Target, the ribosome-associated translation inhibitor RaiA: MKVIELIGFDDFEVETIEDVKRKMMPLADKYSKIFGTENIQSFRLAIETFKKDGGKDTHELTMSINTTKGDFRVKKQGWELLDLVDEVESVMERQIREKKERELKQREGRNA

Starting binder, a nanobody: EVQLVESGGGLVQAGGSLRLSCVASGITDSGSSRAWYRQPPGNERDWVATIYGDILFYADSVKGRFTVSRDNAKNTLYLQMNSLEPEDTATYYCWDDSEKIWGQGTLVTVSS

Computed backbone of the complex, before any changes:
Amino acid sequence: MKVIELIGFDDFEVETIEDVKRKMMPLADKYSKIFGTENIQSFRLAIETFKKDGGKDTHELTMSINTTKGDFRVKKQGWELLDLVDEVESVMERQIREKKERELKQREGRNA
Amino acid sequence: EVQLVESGGGLVQAGGSLRLSCVASGITDSGSSRAWYRQPPGNERDWVATIYGDILFYADSVKGRFTVSRDNAKNTLYLQMNSLEPEDTATYYCWDDSEKIWGQGTLVTVSS
């Protein structure tokens, strides 16, 4: 079972919310395979919108994955929500890969 | 003909529970995104919860209190609402993303 929390998206247009969900669907499957579904405690996407007089609204998007073996959090700011989703996804993948590589190196150092 | 019909709304005291139903007809894609939205009096329509394939999505304001589910044999979407609060007062609408249609809505009133 996979539950994704979308925080701060209540006011967005239907098509925008559906586009975000469409982008999140494959990520839920991928991270369940990487960590094991039982080990994922939460998977959250949070948005904060900053209204700017005379300018475009700015969004701050935070993607968080909490697991029994560690937590990952990525935050990005910008104007285009769907681009931000892609950006936080890319950074999240890199952070997960880098942590896994560090843990492997630590194990090899202990055994060597 | 494609149609969504909500039912189960009514008057309930704060702290109470209600179960909403949305019966779909003419929609054959059981894996499509199907969602609950709500429109509080005098306000815009807000997203509440979605079931999309095996993935559940919840707005932060209802997480832990509401549960979305689906009975494919009856082609019915459910919203179990627990620990209801006066701010949950709204007309609740069903949405199907594949057909891009709304139901007629069912009114939920939560009194203090």
């Amino acid at each position: 079972m996979k539950v994704i929390e979308l925080i701060g998206f209540d006011d967005f247009e239907v098509e925008t919310i559906e586009d975000v969900k469409r982008k999140m669907m494959p990520l839920a499957d991928k991270y369940s395979k990487i960590f094991g579904t039982e080990n994922i405690q939460s998977f959250r996407l949070a948005i904060e919108t900053f209204k700017k007089d005379g300018g475009k609204d700015t969004h701050e998007l935070t993607m968080s994955i909490n697991t029994t073996k560690g937590d990952f959090r990525v935050k990005k700011q910008g104007w285009e929500l769907l681009d931000l989703v892609d950006e936080v996804e890319s950074v999240m993948e890199r952070q997960i890969r880098e942590k896994k590589e560090r843990e492997l190196k630590q194990r090899e150092g202990r055994n060597a | 003909e494609v149609q969504l019909v909500e039912s189960g709304g009514g008057l309930v005291q704060a702290g109470g529970s209600l179960r909403l139903s949305c019966v779909a007809s003419g929609i054959t894609d059981s894996g499509s995104s199907r969602a609950w939205y709500r429109q509080p009096p005098g306000n815009e329509r807000d997203w509440v919860a979605t079931i999309y394939g095996d993935i559940l999505f919840y707005a932060d304001s209802v997480k832990g209190r509401f549960t979305v589910s689906r009975d494919n044999a009856k082609n019915t979407l459910y919203l179990q609402m627990n620990s209801l609060e006066p701010e949950d007062t709204a007309t609740y609408y069903c949405w199907d993303d594949s057909e891009k249609i709304w139901g007629q809505g069912t009114l939920v009133t939560v009194s203090s």

The site spans a target strand, around K2 to I7, and a helix carrying V14, I17, E18, K21, R22, M24 and M25. The binder's CDR2 lies along that strand, pairing backbone to backbone, while CDR1, CDR3 and several framework residues face the helix. Numbering is sequential along each chain rather than by an antibody scheme.

All structures and outcomes here are computed predictions about the interface, not measurements. Each step makes one or more swaps in the reference, the best binder so far, which is initially the starting design.

## Step 1: F57E

Binder F57, in CDR2, rests against target I4, L6, K21, M24 and M25. Does F57E improve predicted binding over the reference?

Result: No, predicted binding declines sharply. The variant has no reliable pose, probably because a carboxylate is costly to bury in this largely hydrophobic patch between strand and helix.

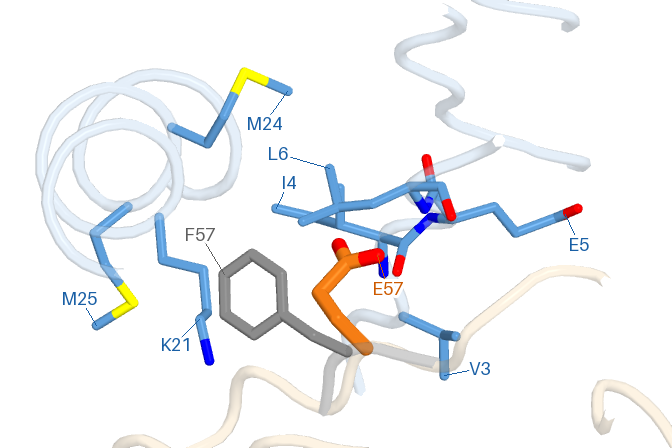
F57E overlaid on the reference pose near target I4, L6, K21, M24 and M25, with the old side chain gray, the new one orange and target residues blue. Here and below, any dashes link polar atoms that lie close in one sampled model; the description keeps to bonds found in a majority of the models.

## Step 2: F57Y

F57Y adds a hydroxyl to the same ring, which sits among target I4, L6, K21, M24 and M25. What is the expected affinity change?

Result: A decrease. The binder's placement becomes uncertain. The hydroxyl may lack room or a hydrogen-bond partner in these greasy surroundings.

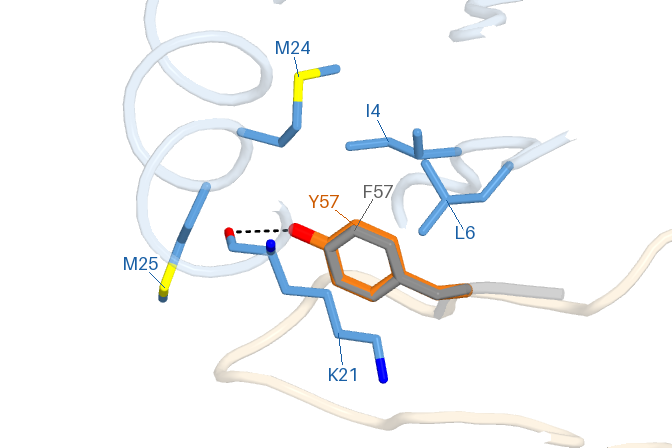
F57Y beside target I4, L6, K21, M24 and M25.

## Step 3: S33T

Binder S33, in CDR1, hydrogen-bonds to target E18. Does S33T gain or lose predicted affinity?

Result: It loses a great deal in the model, and no dependable pose emerges. Threonine keeps the hydroxyl, so its extra methyl may crowd the site or disturb the loop.

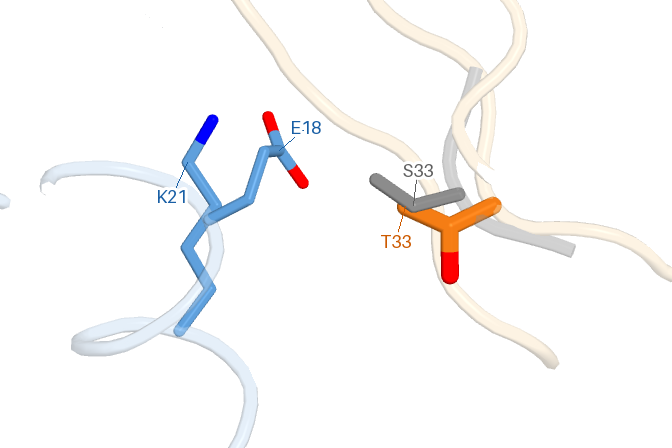
S33T with target E18 and K21.

## Step 4: D97Y

Binder D97, in CDR3, forms a salt bridge with target R22 but also lies against the like-charged E18. Would D97Y be expected to mature affinity?

Result: No, it badly erodes predicted affinity, and the complex cannot be modelled with confidence. Giving up the salt bridge and accommodating a large ring plausibly outweigh any relief from repulsion.

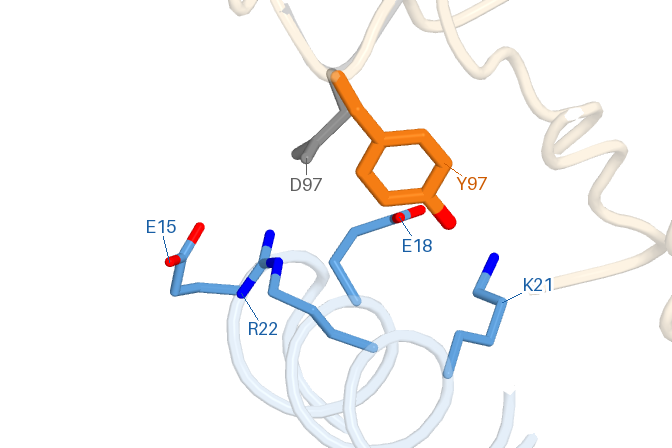
D97Y overlaid on the reference pose near target E15, E18, K21 and R22.

## Step 5: Y52S+F57M

In CDR2, binder Y52 leans on target R22 and M25, while F57 occupies the hydrophobic patch. With Y52S+F57M, does the binder become less sticky in the model?

Result: No, it is predicted to be stickier, and this becomes the reference. S52 keeps contact with target M25, and M57 nestles against I4, K21 and M25. Binder D54 gains contact with target M1 and a salt bridge to K2, though it nears the like-charged D29. Binder S33 loses its hydrogen bond to target E18, and W95 and D97 lose some packing against the helix.

Smaller side chains may let CDR2 settle differently along the strand, but neither swap can be credited alone.

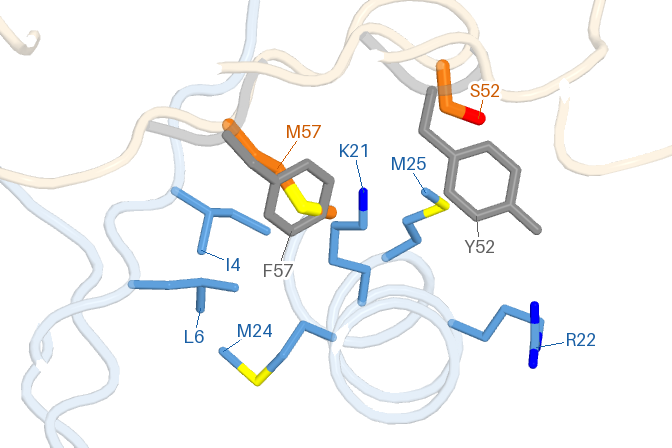
Y52S+F57M among target I4, L6, K21, R22, M24 and M25.

## Step 6: Y58A

Binder Y58, in CDR2, lies against target V3, and its backbone hydrogen-bonds to I4 and L6. What is the net effect of Y58A on predicted binding?

Result: A large net loss. A58 only grazes target I4, E5 and L6, and binder D54 leaves target M1. Alanine could make the same backbone bonds, yet they disappear, suggesting that the ring holds the paired strands together.

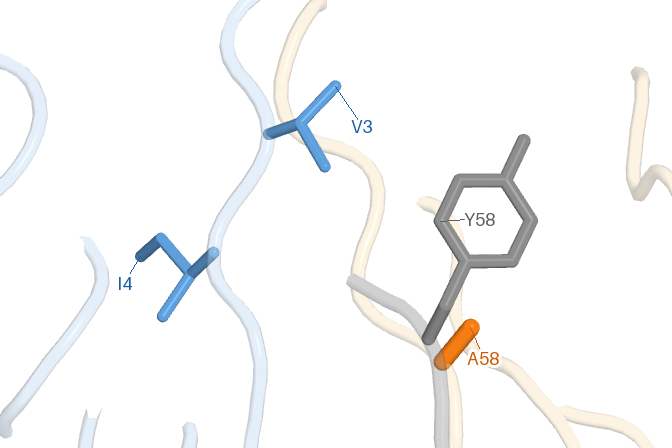
Y58A next to target V3 and I4.

## Step 7: A59P

Binder A59, at the end of CDR2, just brushes target L6. Does A59P improve computed binding?

Result: Yes, computed binding improves, and the swap joins the reference. P59 makes only light contact with target L6 and D10. Elsewhere, binder D54 now packs against target K2, and binder D60 is no longer close to the like-charged E5. With so little direct contact, proline may act by stiffening the backbone in a suitable shape.

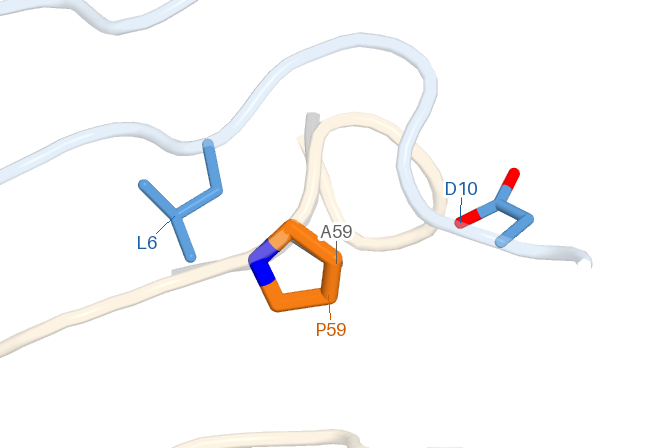
A59P near target L6 and D10.

## Step 8: S52I

Binder S52 touches target M25. What affinity change is expected for S52I?

Result: A large decrease. I52 still meets target M25, but binder D54 loses its packing on target K2, and binder D60 is again near target E5. The branched side chain may nudge CDR2 out of position without earning a new partner.

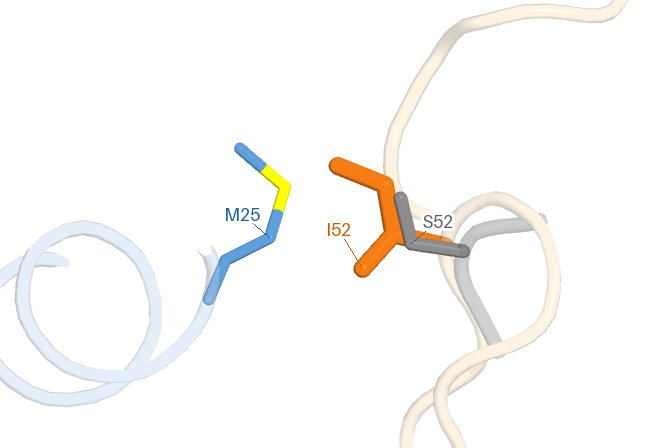
S52I against target M25.

## Step 9: L56A

Binder L56, in CDR2, covers target M1 and V3, with backbone hydrogen bonds to K2 and I4. Does L56A gain or lose modelled affinity?

Result: It loses modelled affinity. A56 keeps the backbone bonds and the contact with target M1 but cannot reach V3. That missing hydrophobic contact is the likely cost.

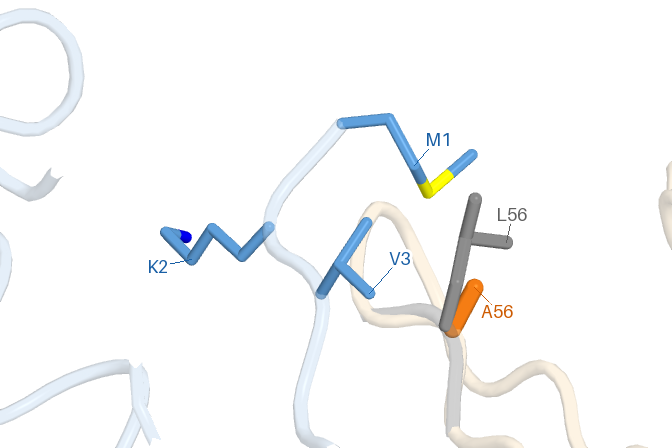
L56A with target M1, K2 and V3.

## Step 10: D54I

Binder D54, in CDR2, touches target M1 and holds K2 through packing, a backbone hydrogen bond and a salt bridge, with the like-charged D29 nearby. Would D54I count as affinity-maturing in the model?

Result: No, predicted affinity erodes severely, and the pose is left unresolved. Isoleucine cannot form the salt bridge and may also suit the loop's shape less well than aspartate.

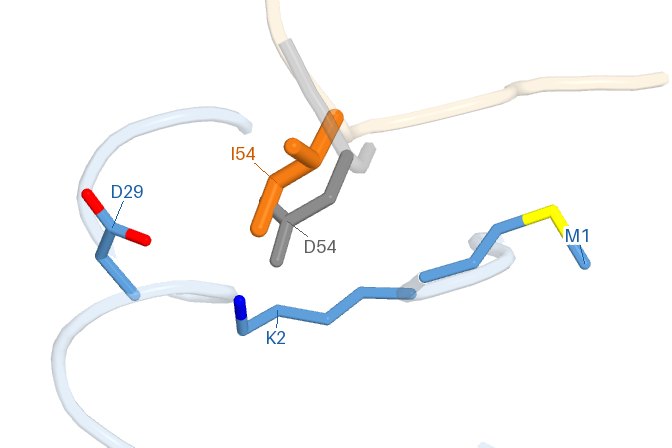
D54I near target M1, K2 and D29.

## Step 11: I55V

Binder I55, in CDR2, sits against target K2, I4, M25 and A28. Is the I55V binder predicted to be less sticky?

Result: No, it is predicted to be about equally sticky, and the reference keeps I55. V55 gives up target M25 but retains K2, I4 and A28, while binder I51 picks up target M1. These small changes may offset each other.

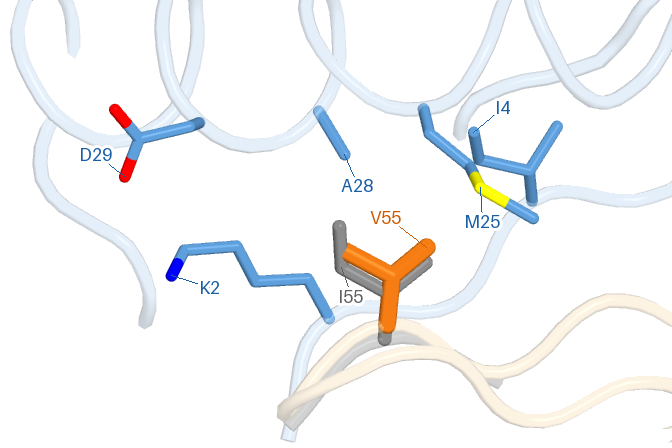
I55V among target K2, I4, M25, A28 and D29.

## Step 12: A35E+L56D

Binder A35, in CDR1, only skims target K21, while L56 covers M1 and V3 and pairs with the strand. What is the net effect of A35E+L56D on computed binding?

Result: A heavy net loss, with no trustworthy pose. Aspartate is a poor match for the hydrophobic M1 and V3, and glutamate may be too long for position 35. Either swap or both could be responsible.

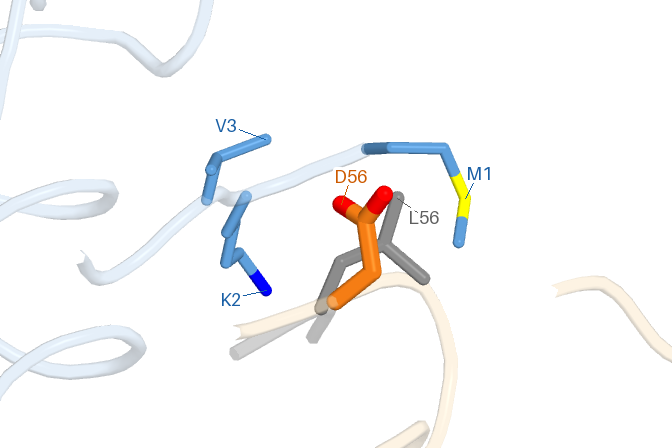
L56D, from A35E+L56D, overlaid on the reference pose near target M1, K2 and V3.

## Step 13: S52T

S52T adds a methyl to the binder serine that touches target M25. Does predicted binding improve?

Result: No, predicted binding declines. T52 keeps the M25 contact, but binder D54 again loses its packing on target K2. Threonine and isoleucine both branch next to the backbone, which this position seems to tolerate poorly; the larger isoleucine fares worse.

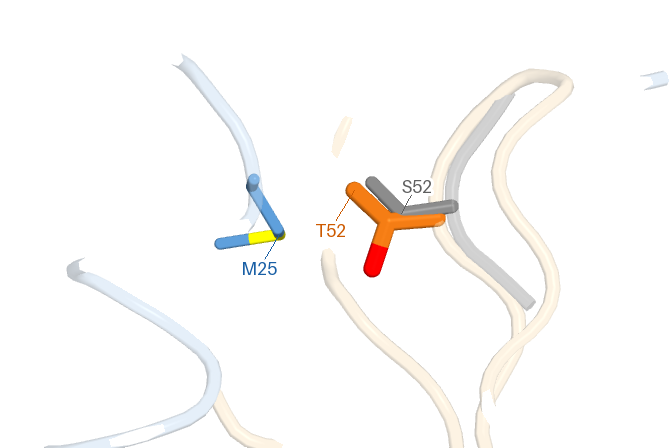
S52T against target M25.

## Step 14: M57E

Binder M57 fits against target I4, K21 and M25. What is the expected affinity change for M57E?

Result: A steep decrease, and the model finds no convincing pose. Glutamate is close to methionine in size, so charge is the likely problem, as in step 1. The nearby target K21 apparently cannot compensate.

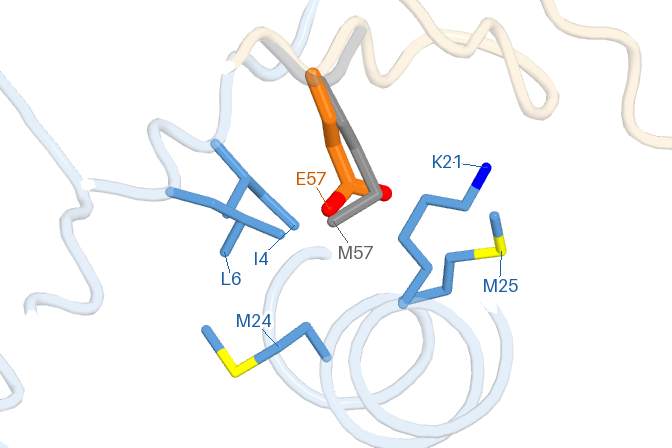
M57E overlaid on the reference pose near target I4, L6, K21, M24 and M25.

## Step 15: A35S

Binder A35 makes only glancing contact with target K21. Does A35S gain or lose predicted affinity?

Result: It gains predicted affinity and becomes the reference. S35 hydrogen-bonds to target K21. The hydroxyl probably helps by giving the lysine's amino group a partner while adding very little bulk.

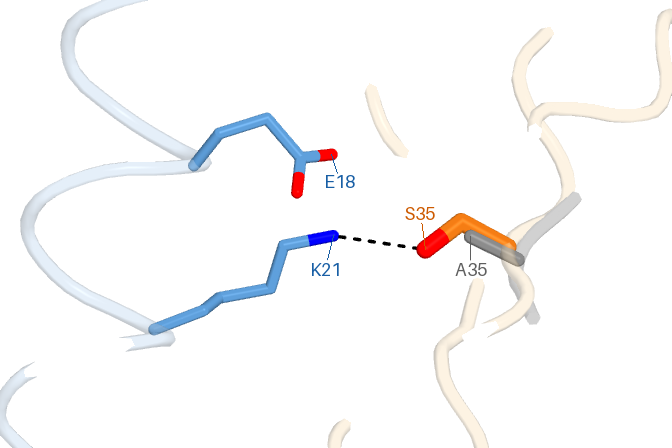
A35S with target E18 and K21.

## Step 16: I55Y

Binder I55 contacts target K2, I4, M25 and A28. Would I55Y be expected to mature affinity?

Result: No, it strongly erodes predicted affinity. Y55 leaves target M25, reaches D29, and hydrogen-bonds to target S32 and the backbone of A28. Binder D54 moves away from target D29 but loses its packing on K2, and binder D60 loses a backbone hydrogen bond to target L6. The ring seems to make its new bonds at the expense of CDR2's fit along the strand.

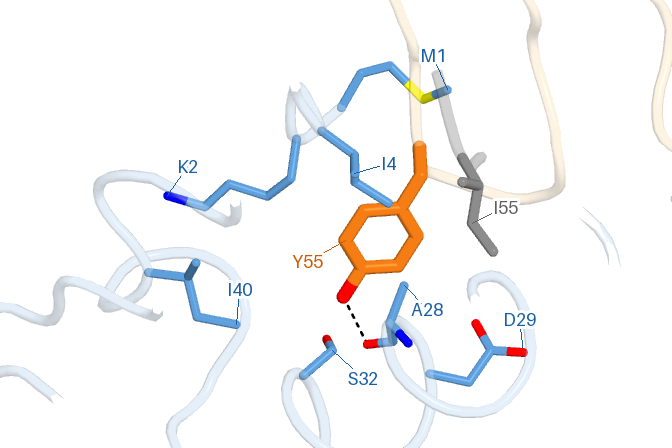
I55Y among target K2, I4, A28, D29 and S32.

## Step 17: T50E

Binder T50, in CDR2, both presses against target K21 and hydrogen-bonds to it. Does T50E make the binder less sticky in the model?

Result: Yes, it is predicted to be far less sticky, with no well-defined pose. Although glutamate could pair with lysine in principle, it is probably too long, or too costly to strip of water, in this spot.

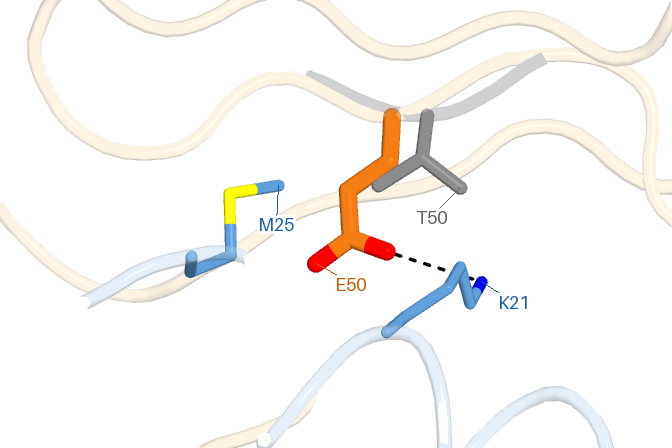
T50E near target K21 and M25.

## What the target wants

The best design overall carries A35S+Y52S+F57M+A59P. It has a confidently modelled interface and is predicted to bind far better than the start.

Final binder: EVQLVESGGGLVQAGGSLRLSCVASGITDSGSSRSWYRQPPGNERDWVATISGDILMYPDSVKGRFTVSRDNAKNTLYLQMNSLEPEDTATYYCWDDSEKIWGQGTLVTVSS

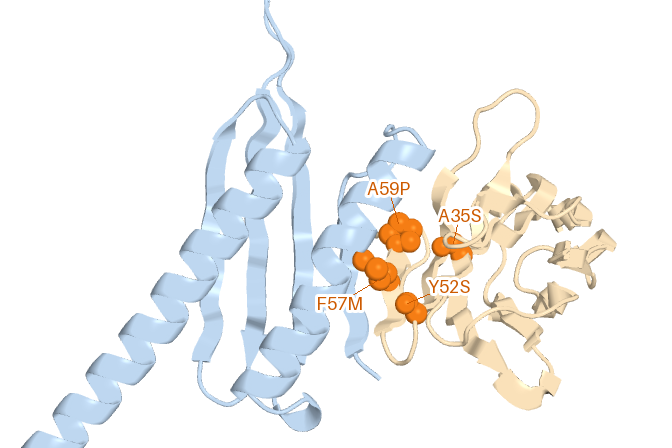
The final complex, with the target pale blue, the binder pale orange and the side chains that differ from the start as orange spheres.

The predictions favor a CDR2 that pairs closely with the target strand, supported by its side chains. That means aspartate at binder position 54 for target K2, leucine at 56 over M1 and V3, and tyrosine at 58 against V3. Proline at 59 appears to support this arrangement.

Between strand and helix, they favor hydrophobic residues: isoleucine or valine at binder position 55, and methionine at 57, alongside a small serine at 52. On the helix, target K21 is best served by the short, neutral hydroxyls of binder S35 and T50, and target R22 by the charge of binder D97. Framework Y37, W47 and W102 cover target V14 and I17 between them, though no swap tests these residues.

The predictions disfavor glutamate at binder positions 50 and 57, tyrosine at 55, 57 and 97, early-branching side chains at 33 and 52, isoleucine at 54, and trimming 56 or 58 to alanine. Above all, they favor additions that leave the strand pairing undisturbed.